# Reading a minibinder interface on a transcriptional activator

The target is a transcriptional activator, or possibly one domain of it: MNDKAFKETEYYLYNHKNLEALNNITDIKIKALKNDISLRAIGYEEKTGPTNKFNSDVENEVVRREKIIIPEIEKLELEKNKRIMIAGIVDNFLMTLDEYQKQIIELRYFTKPKTSWISIAQQLNKSEPQCQRDKNQLVDQLYKLINR

The starting design is an 88-residue minibinder: SKKYEIAVEIAEQLLKIYINNPDYDSLDAIRAVVDDLKDFGFSLELIARALLKVLEEQGYGEEYFISLKKVMEENGFDFDDFLRRYNQ

Predicted starting complex, target first:
Amino acid sequence: MNDKAFKETEYYLYNHKNLEALNNITDIKIKALKNDISLRAIGYEEKTGPTNKFNSDVENEVVRREKIIIPEIEKLELEKNKRIMIAGIVDNFLMTLDEYQKQIIELRYFTKPKTSWISIAQQLNKSEPQCQRDKNQLVDQLYKLINR
Amino acid sequence: SKKYEIAVEIAEQLLKIYINNPDYDSLDAIRAVVDDLKDFGFSLELIARALLKVLEEQGYGEEYFISLKKVMEENGFDFDDFLRRYNQ
């Protein structure tokens, strides 16, 4: 697993408790884009003259909707669905962990400020290198679950 | 306006996300929120209004207001002039 994939998987852990807020932001963005389309559709009906500036405005708005707005809404819906799916995978993954593994993840990813490796090692009665290796194995396991 | 209300709602959710990030102090959090709101296409004026409202209504500590001023000034925004207009 390369560094980018590792950091992306850690991102899902760091942000697991933020998934509701992230999805709320996505819903707000989708609602705003849908409202913009609706308001502009009303304007279209007033501007449908046969050979004037209003015809050019209608053509520009149809292109904007089809090429920009609708694809952006679809992208946002896919991003939200992916977050929900990943949240479920993370929840199921966490349920499979023993108490030591759960404490590594909790102390490193769900605690603010995050617990230093020295403190984690002391709390769990392990060496720092062992705790870091075990963390790396857990992140790799989660990556494989998300990307299988 | 509708834009202002949307900016306030988004700003509130963004602050919740970034203050939960264990590597972020108040300056990091406010900078991240301002950057995201700029990417949404909100003007610096609207960003300042939305964030100030959220910080006041949600009872954020003084360090967040100081960070807001610093970040807005980093973006070339005259925050002192804004505050004079806001308080009128």

The site centers on a helical stretch of the target, where Ala21, Leu22, Ile25 and Ile28 form a hydrophobic strip bordered by Asn24 and Lys29. The binder lays its first helix along this strip, while its second helix reaches target Lys29. Where the first helix ends and turns into a loop, it meets more polar ground, including the target's loop residues Asn18, Lys112 and Lys114.

All structures and binding outcomes here are computed predictions, with no measurements behind them. Each variant puts one mutation into the template, meaning the best design so far.

## 1. Asn20 to Tyr

Binder Asn20, at the end of the first helix, rests against target Lys17 and hydrogen-bonds to target Asn18. With tyrosine in its place, predicted binding appears diminished. The variant has no reliable bound structure, but a bulky ring may be a poor substitute for the small amide.

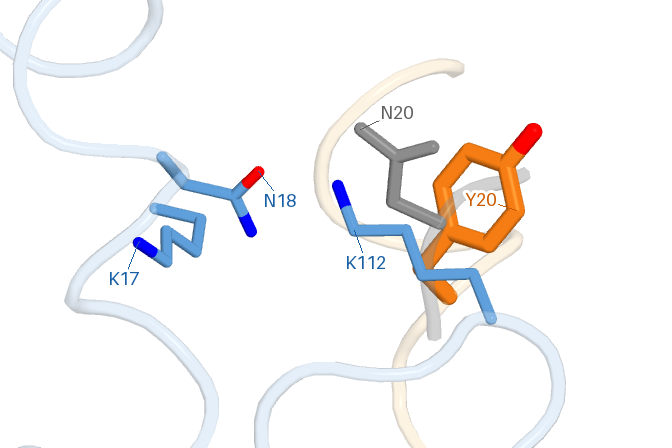
Binder Asn20 to Tyr, with the old side chain in gray, the new one in orange, and target Lys17, Asn18 and Lys112 in blue. Throughout, dashed lines are the polar contacts of just the one model drawn; the text goes by what most predictions agree on, which may be fewer bonds.

## 2. Ile17 to Val

Binder Ile17, in the first helix, touches target Asn18, Ala21 and Leu22. Valine, when placed in the template, favorably shifts predicted binding and is carried forward.

Val17 still meets target Asn18 and Leu22 and adds a backbone hydrogen bond to that asparagine. Elsewhere, binder Lys2 reaches target Ile37, binder Asp36 forms a salt bridge with target Lys29, and binder Phe40 meets target Leu33, while binder Pro22 leaves target Pro113. Trimming one carbon may let the whole binder settle differently.

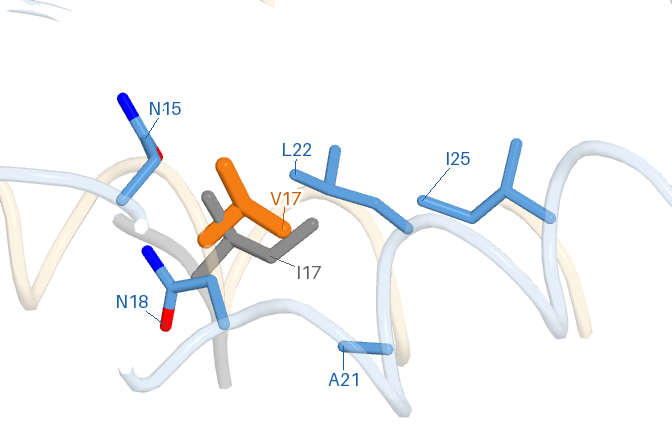
Binder Ile17 to Val, with target Asn15, Asn18, Ala21, Leu22 and Ile25.

## 3. Asn20 to Tyr, alongside Val17

In the new template, binder Asn20 still hydrogen-bonds to target Asn18. The model output for tyrosine is greatly impaired binding. No dependable pose emerges, though a setback in both backgrounds suggests that the ring itself suits this position poorly.

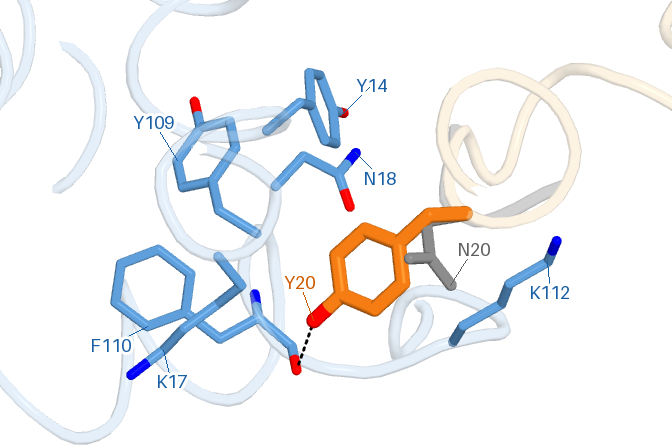
Binder Asn20 to Tyr, with target Tyr14, Lys17, Asn18, Tyr109, Phe110 and Lys112.

## 4. Lys16 to Arg

Binder Lys16, in the first helix, only grazes target Asn18. In the presence of arginine, modelled binding appears diminished. The pose is uncertain, and with the positive charge preserved, such a faint original contact does not explain the loss.

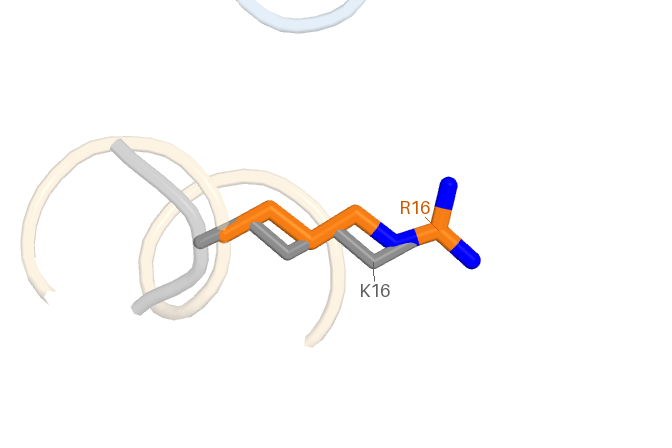
Binder Lys16 to Arg, with no target residue close enough to draw.

## 5. Asn20 to Glu

This mutation makes binder Asn20, the partner of target Asn18, longer and negatively charged. Glutamate shifts predicted binding very unfavorably. The binder cannot be placed with confidence, but one possible cause is that a carboxylate cannot donate a hydrogen bond as an amide can.

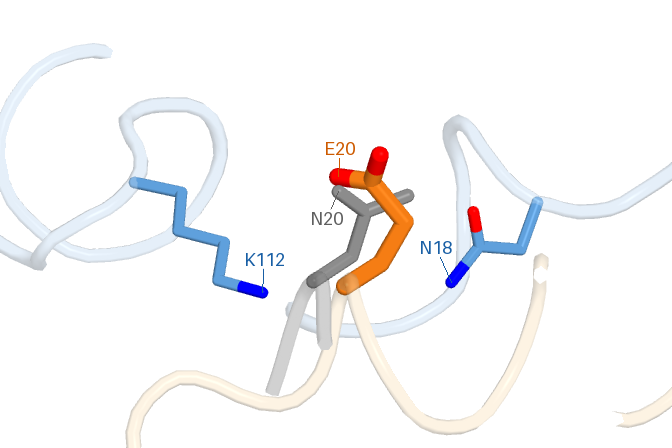
Binder Asn20 to Glu, with target Asn18 and Lys112.

## 6. Leu14 to Asn

Binder Leu14, in the first helix, lies against target Ile25. For asparagine, the model reports impaired binding and no trustworthy pose. A short polar side chain probably covers the isoleucine less well than a longer run of carbons.

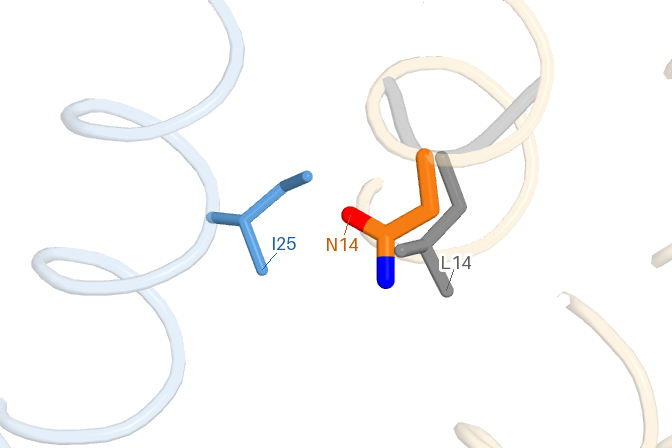
Binder Leu14 to Asn, laid onto the template's pose beside target Ile25.

## 7. Asn20 to His

Here an imidazole ring replaces the amide through which binder Asn20 meets target Asn18. With histidine present, predicted binding appears sharply diminished, and the pose is unresolved. Histidine can both donate and accept hydrogen bonds, so asparagine's size and geometry are the likelier reason it outperforms all three replacements.

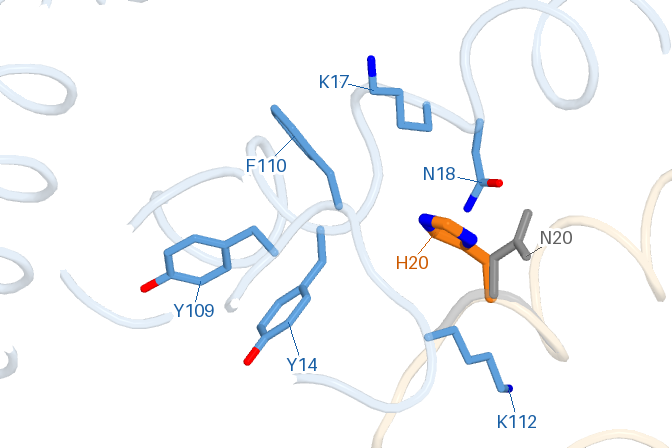
Binder Asn20 to His, with target Tyr14, Lys17, Asn18, Tyr109, Phe110 and Lys112.

## 8. Asp36 to Leu

Binder Asp36, in the second helix, forms a salt bridge with target Lys29. Leucine, when placed in the template, causes a large unfavorable shift in computed binding. There is no reliable structure to inspect, but leucine cannot pair with a charge, and that pairing may help position the helix in this template.

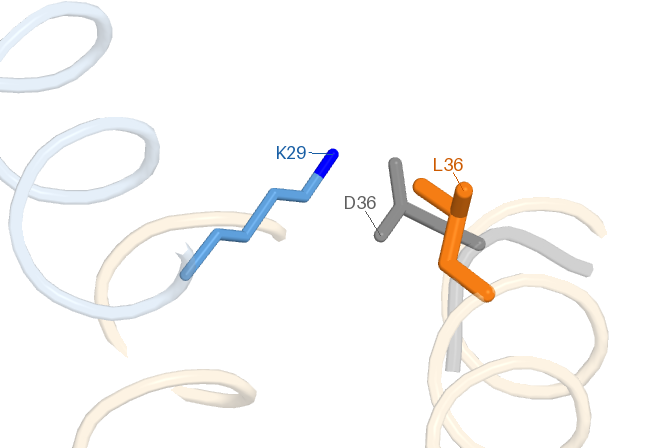
Binder Asp36 to Leu, with target Lys29.

## 9. Asp39 to Ser

Binder Asp39, also in the second helix, makes a backbone hydrogen bond to target Arg40. The model output for serine is severely impaired binding, with an uncertain pose. Serine has the same backbone, so this contact alone does not account for the result.

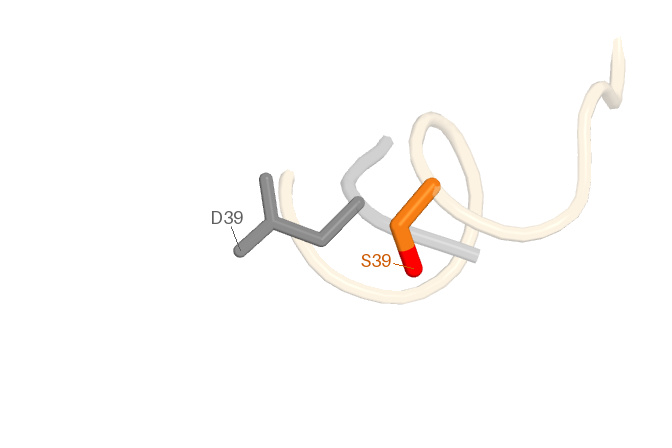
Binder Asp39 to Ser, with no target residue near enough to show.

## 10. Lys16 to Thr

Binder Lys16, which brushes target Asn18, becomes short and neutral. In the presence of threonine, predicted binding appears greatly diminished, and no convincing complex forms. Since arginine also fares worse, lysine may support the binder in some way that the contacts do not reveal.

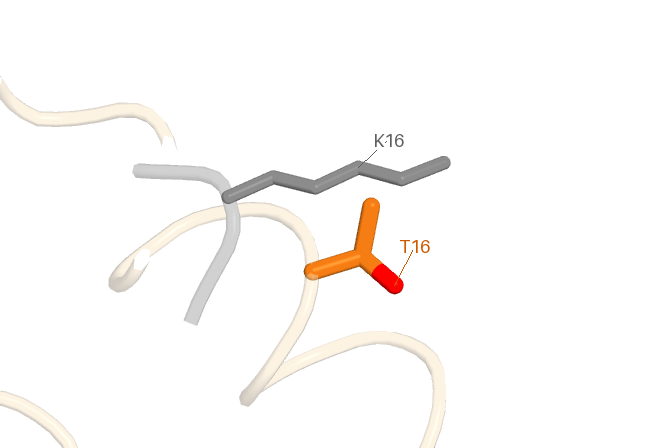
Binder Lys16 to Thr, with no target residue within drawing distance.

## 11. Lys2 to Ile

Binder Lys2, at the start of the first helix, leans on Ile37 in a target loop. Isoleucine leaves predicted binding about where it was, and the template keeps lysine.

The new side chain still touches target Ile37, now joined by binder Ile6, and binder Gln13 gains a hydrogen bond to target Asn24. However, binder Asp36 and Phe40 lose their respective contacts with target Lys29 and Leu33. Gains on one helix may offset losses on the other.

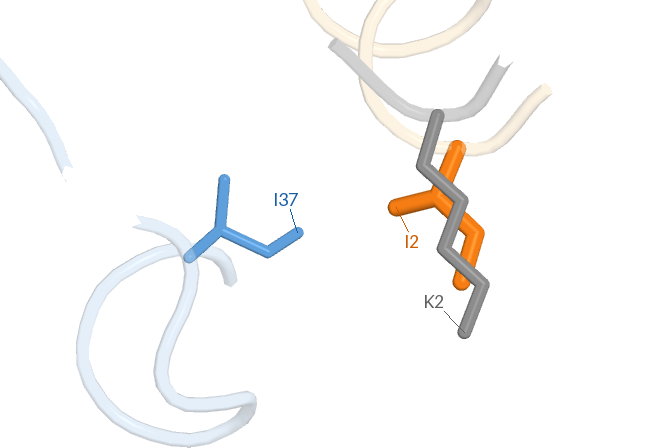
Binder Lys2 to Ile, with target Ile37.

## 12. Lys3 to Ala

Next door, binder Lys3 lies against target Leu39 and Ile42. For alanine, the model reports essentially unaltered binding, so the template stands. Ala3 only skims target Ile37, which suggests that the lysine's packing contributes little.

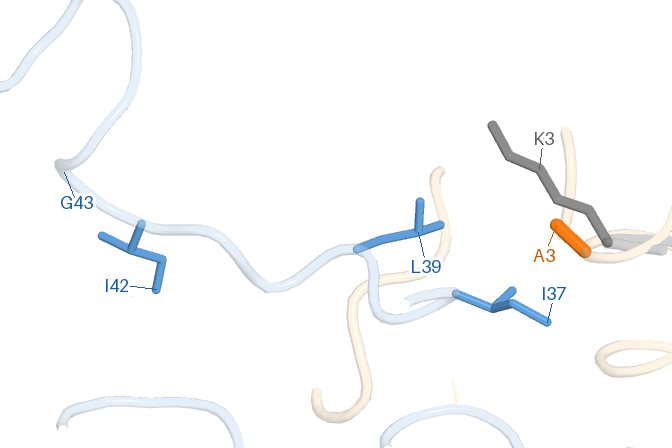
Binder Lys3 to Ala, with target Ile37, Leu39, Ile42 and Gly43.

## 13. Asn21 to Met

Binder Asn21, in the loop after the first helix, has only a glancing contact with target Lys112. In the presence of methionine, predicted binding appears enhanced, and this variant becomes the template.

Met21 settles against target Asn15. Binder Glu9 and Asp23 gain packing against target Ile28 and Lys114, respectively, while binder Asn20 loses its hydrogen bond to target Asn18. The longer, flexible side chain probably reaches surface that asparagine cannot, and the Asn20 bond seems not to be essential in every setting.

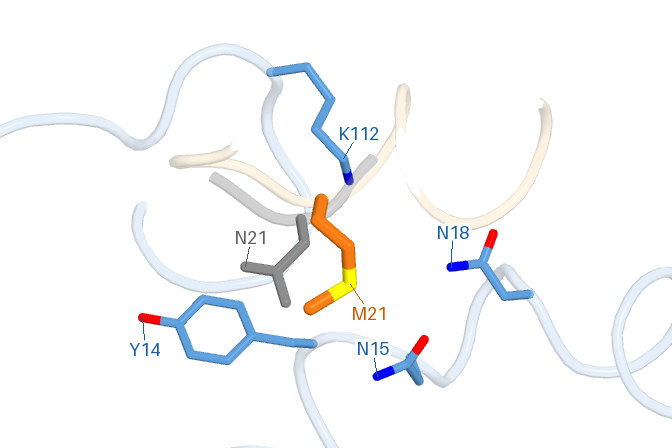
Binder Asn21 to Met, with target Tyr14, Asn15, Asn18 and Lys112.

## 14. Glu9 to Ser

Binder Glu9, in the first helix, now rests on target Ile28. Serine, when placed in the template, shifts modelled binding very unfavorably and leaves the pose in doubt. It removes both the charge and much of the carbon stem, and either loss could matter.

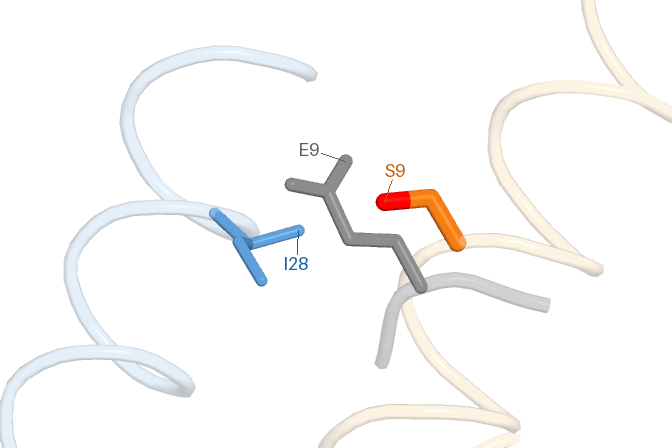
Binder Glu9 to Ser, with target Ile28.

## 15. Phe40 to Lys

Binder Phe40, in the second helix, nestles among target Lys29, Leu33 and Leu39. The model output for lysine is greatly impaired binding, without a dependable pose. The ring likely suits the two leucines and the carbon stem of target Lys29, whereas lysine brings a like charge to a largely hydrophobic patch.

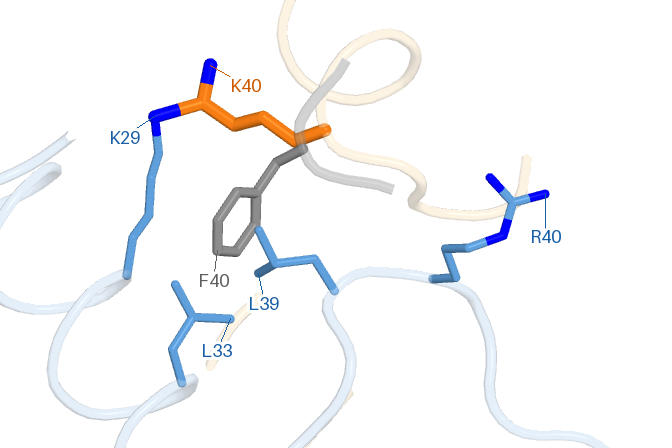
Binder Phe40 to Lys, with target Lys29, Leu33, Leu39 and Arg40.

## 16. Glu9 to Tyr

An aromatic ring replaces binder Glu9 beside target Ile28. With tyrosine present, computed binding appears sharply diminished. The binder's placement is unreliable, but extra packing surface seems no substitute for glutamate's charge or flexibility.

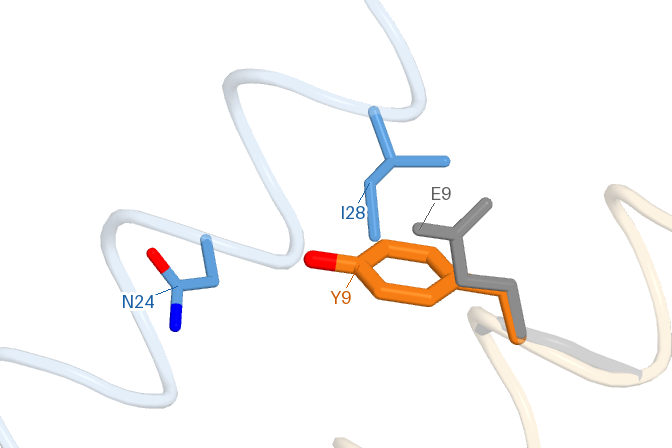
Binder Glu9 to Tyr, laid onto the template's pose beside target Asn24 and Ile28.

## 17. Glu9 to Val

Binder Glu9, still against target Ile28, becomes small and hydrophobic. Valine causes a large unfavorable shift in predicted binding, again with no clear pose. Serine, tyrosine and valine all lack the negative charge and generally favor helices less than glutamate does, so either property could explain the pattern.

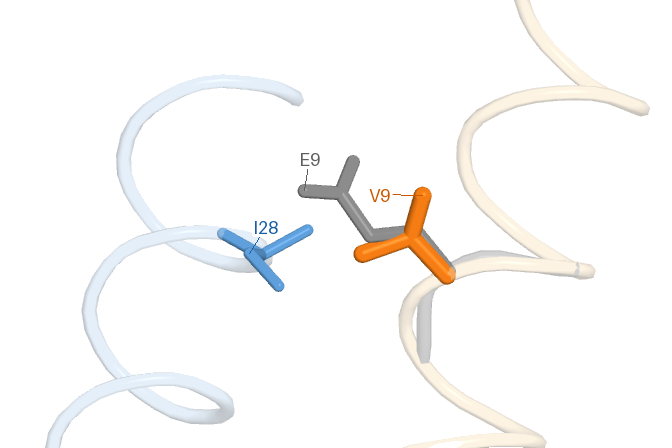
Binder Glu9 to Val, laid onto the template's pose beside target Ile28.

## 18. Ile10 to Leu

Binder Ile10, midway along the first helix, touches target Ile28 and Lys29. For leucine, the model reports greatly improved binding, and the mutation joins the template.

Leu10 keeps both contacts and also reaches target Ile25. Binder Glu9 gains a salt bridge with target Lys31, binder Asn20 regains its hydrogen bond to target Asn18, and binder Phe40 meets target Ala32. In exchange, binder Lys2 and Asp23 lose their packing against target Ile37 and Lys114, and binder Lys3 loses a hydrogen bond to the backbone of target Ser38. Leucine is the same size as isoleucine but branches farther from the backbone, which probably suits both the helix and the hydrophobic strip.

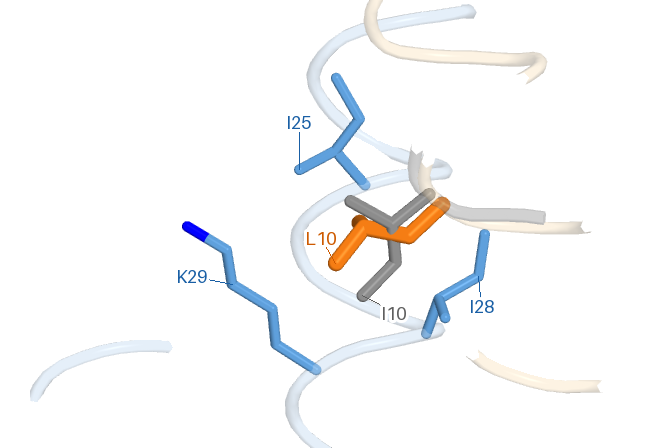
Binder Ile10 to Leu, with target Ile25, Ile28 and Lys29.

## 19. Leu14 to Lys

Binder Leu14 still lies against target Ile25. In the presence of lysine, predicted binding appears largely unaffected, and the template keeps leucine.

Lys14 maintains that contact, although its charge sits near target Lys29, which binder Phe40 no longer touches. Lysine's long carbon stem may supply the packing that the shorter asparagine cannot.

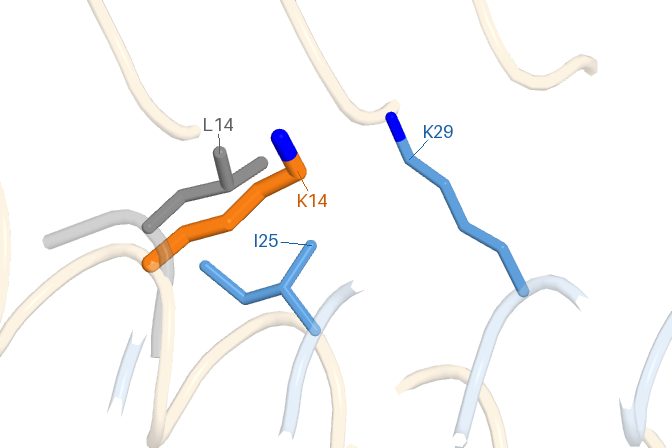
Binder Leu14 to Lys, with target Ile25 and Lys29.

## What this target wants from a binder

The best design carries Ile10 to Leu, Ile17 to Val and Asn21 to Met, and is predicted to bind far better than the start: SKKYEIAVELAEQLLKVYINMPDYDSLDAIRAVVDDLKDFGFSLELIARALLKVLEEQGYGEEYFISLKKVMEENGFDFDDFLRRYNQ

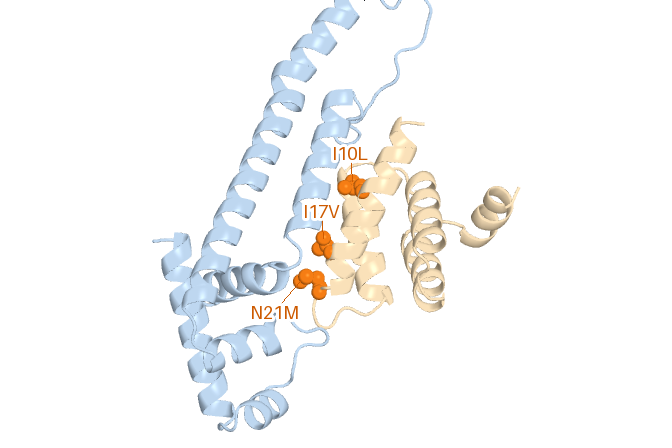
The final complex, with the target in pale blue, the binder in pale orange, and side chains that differ from the start as orange spheres.

The predictions favor a helix whose hydrophobic face closely fits the target strip from Ala21 to Ile28. Shape matters here, with leucine preferred to isoleucine at binder position 10 and valine preferred to it at 17. Binder position 14 seems to need enough carbon chain to cover target Ile25, which leucine or lysine provides.

Around this core, the favored binder has Glu9 beside target Ile28 and Lys31, the compact amide of Asn20 at target Asn18, and the ring of Phe40 against target Lys29 and Ala32. Methionine is preferred to asparagine at binder position 21, in the loop that meets target Lys112 and Lys114. Binder Lys16, Asp36 and Asp39 are best retained, although the final contacts do not fully explain why, while binder positions 2 and 3 each tolerate the one replacement tried.

In the binder, the predictions argue against rings or glutamate at position 20, neutral replacements at 9, a short polar side chain at 14, and lysine at 40.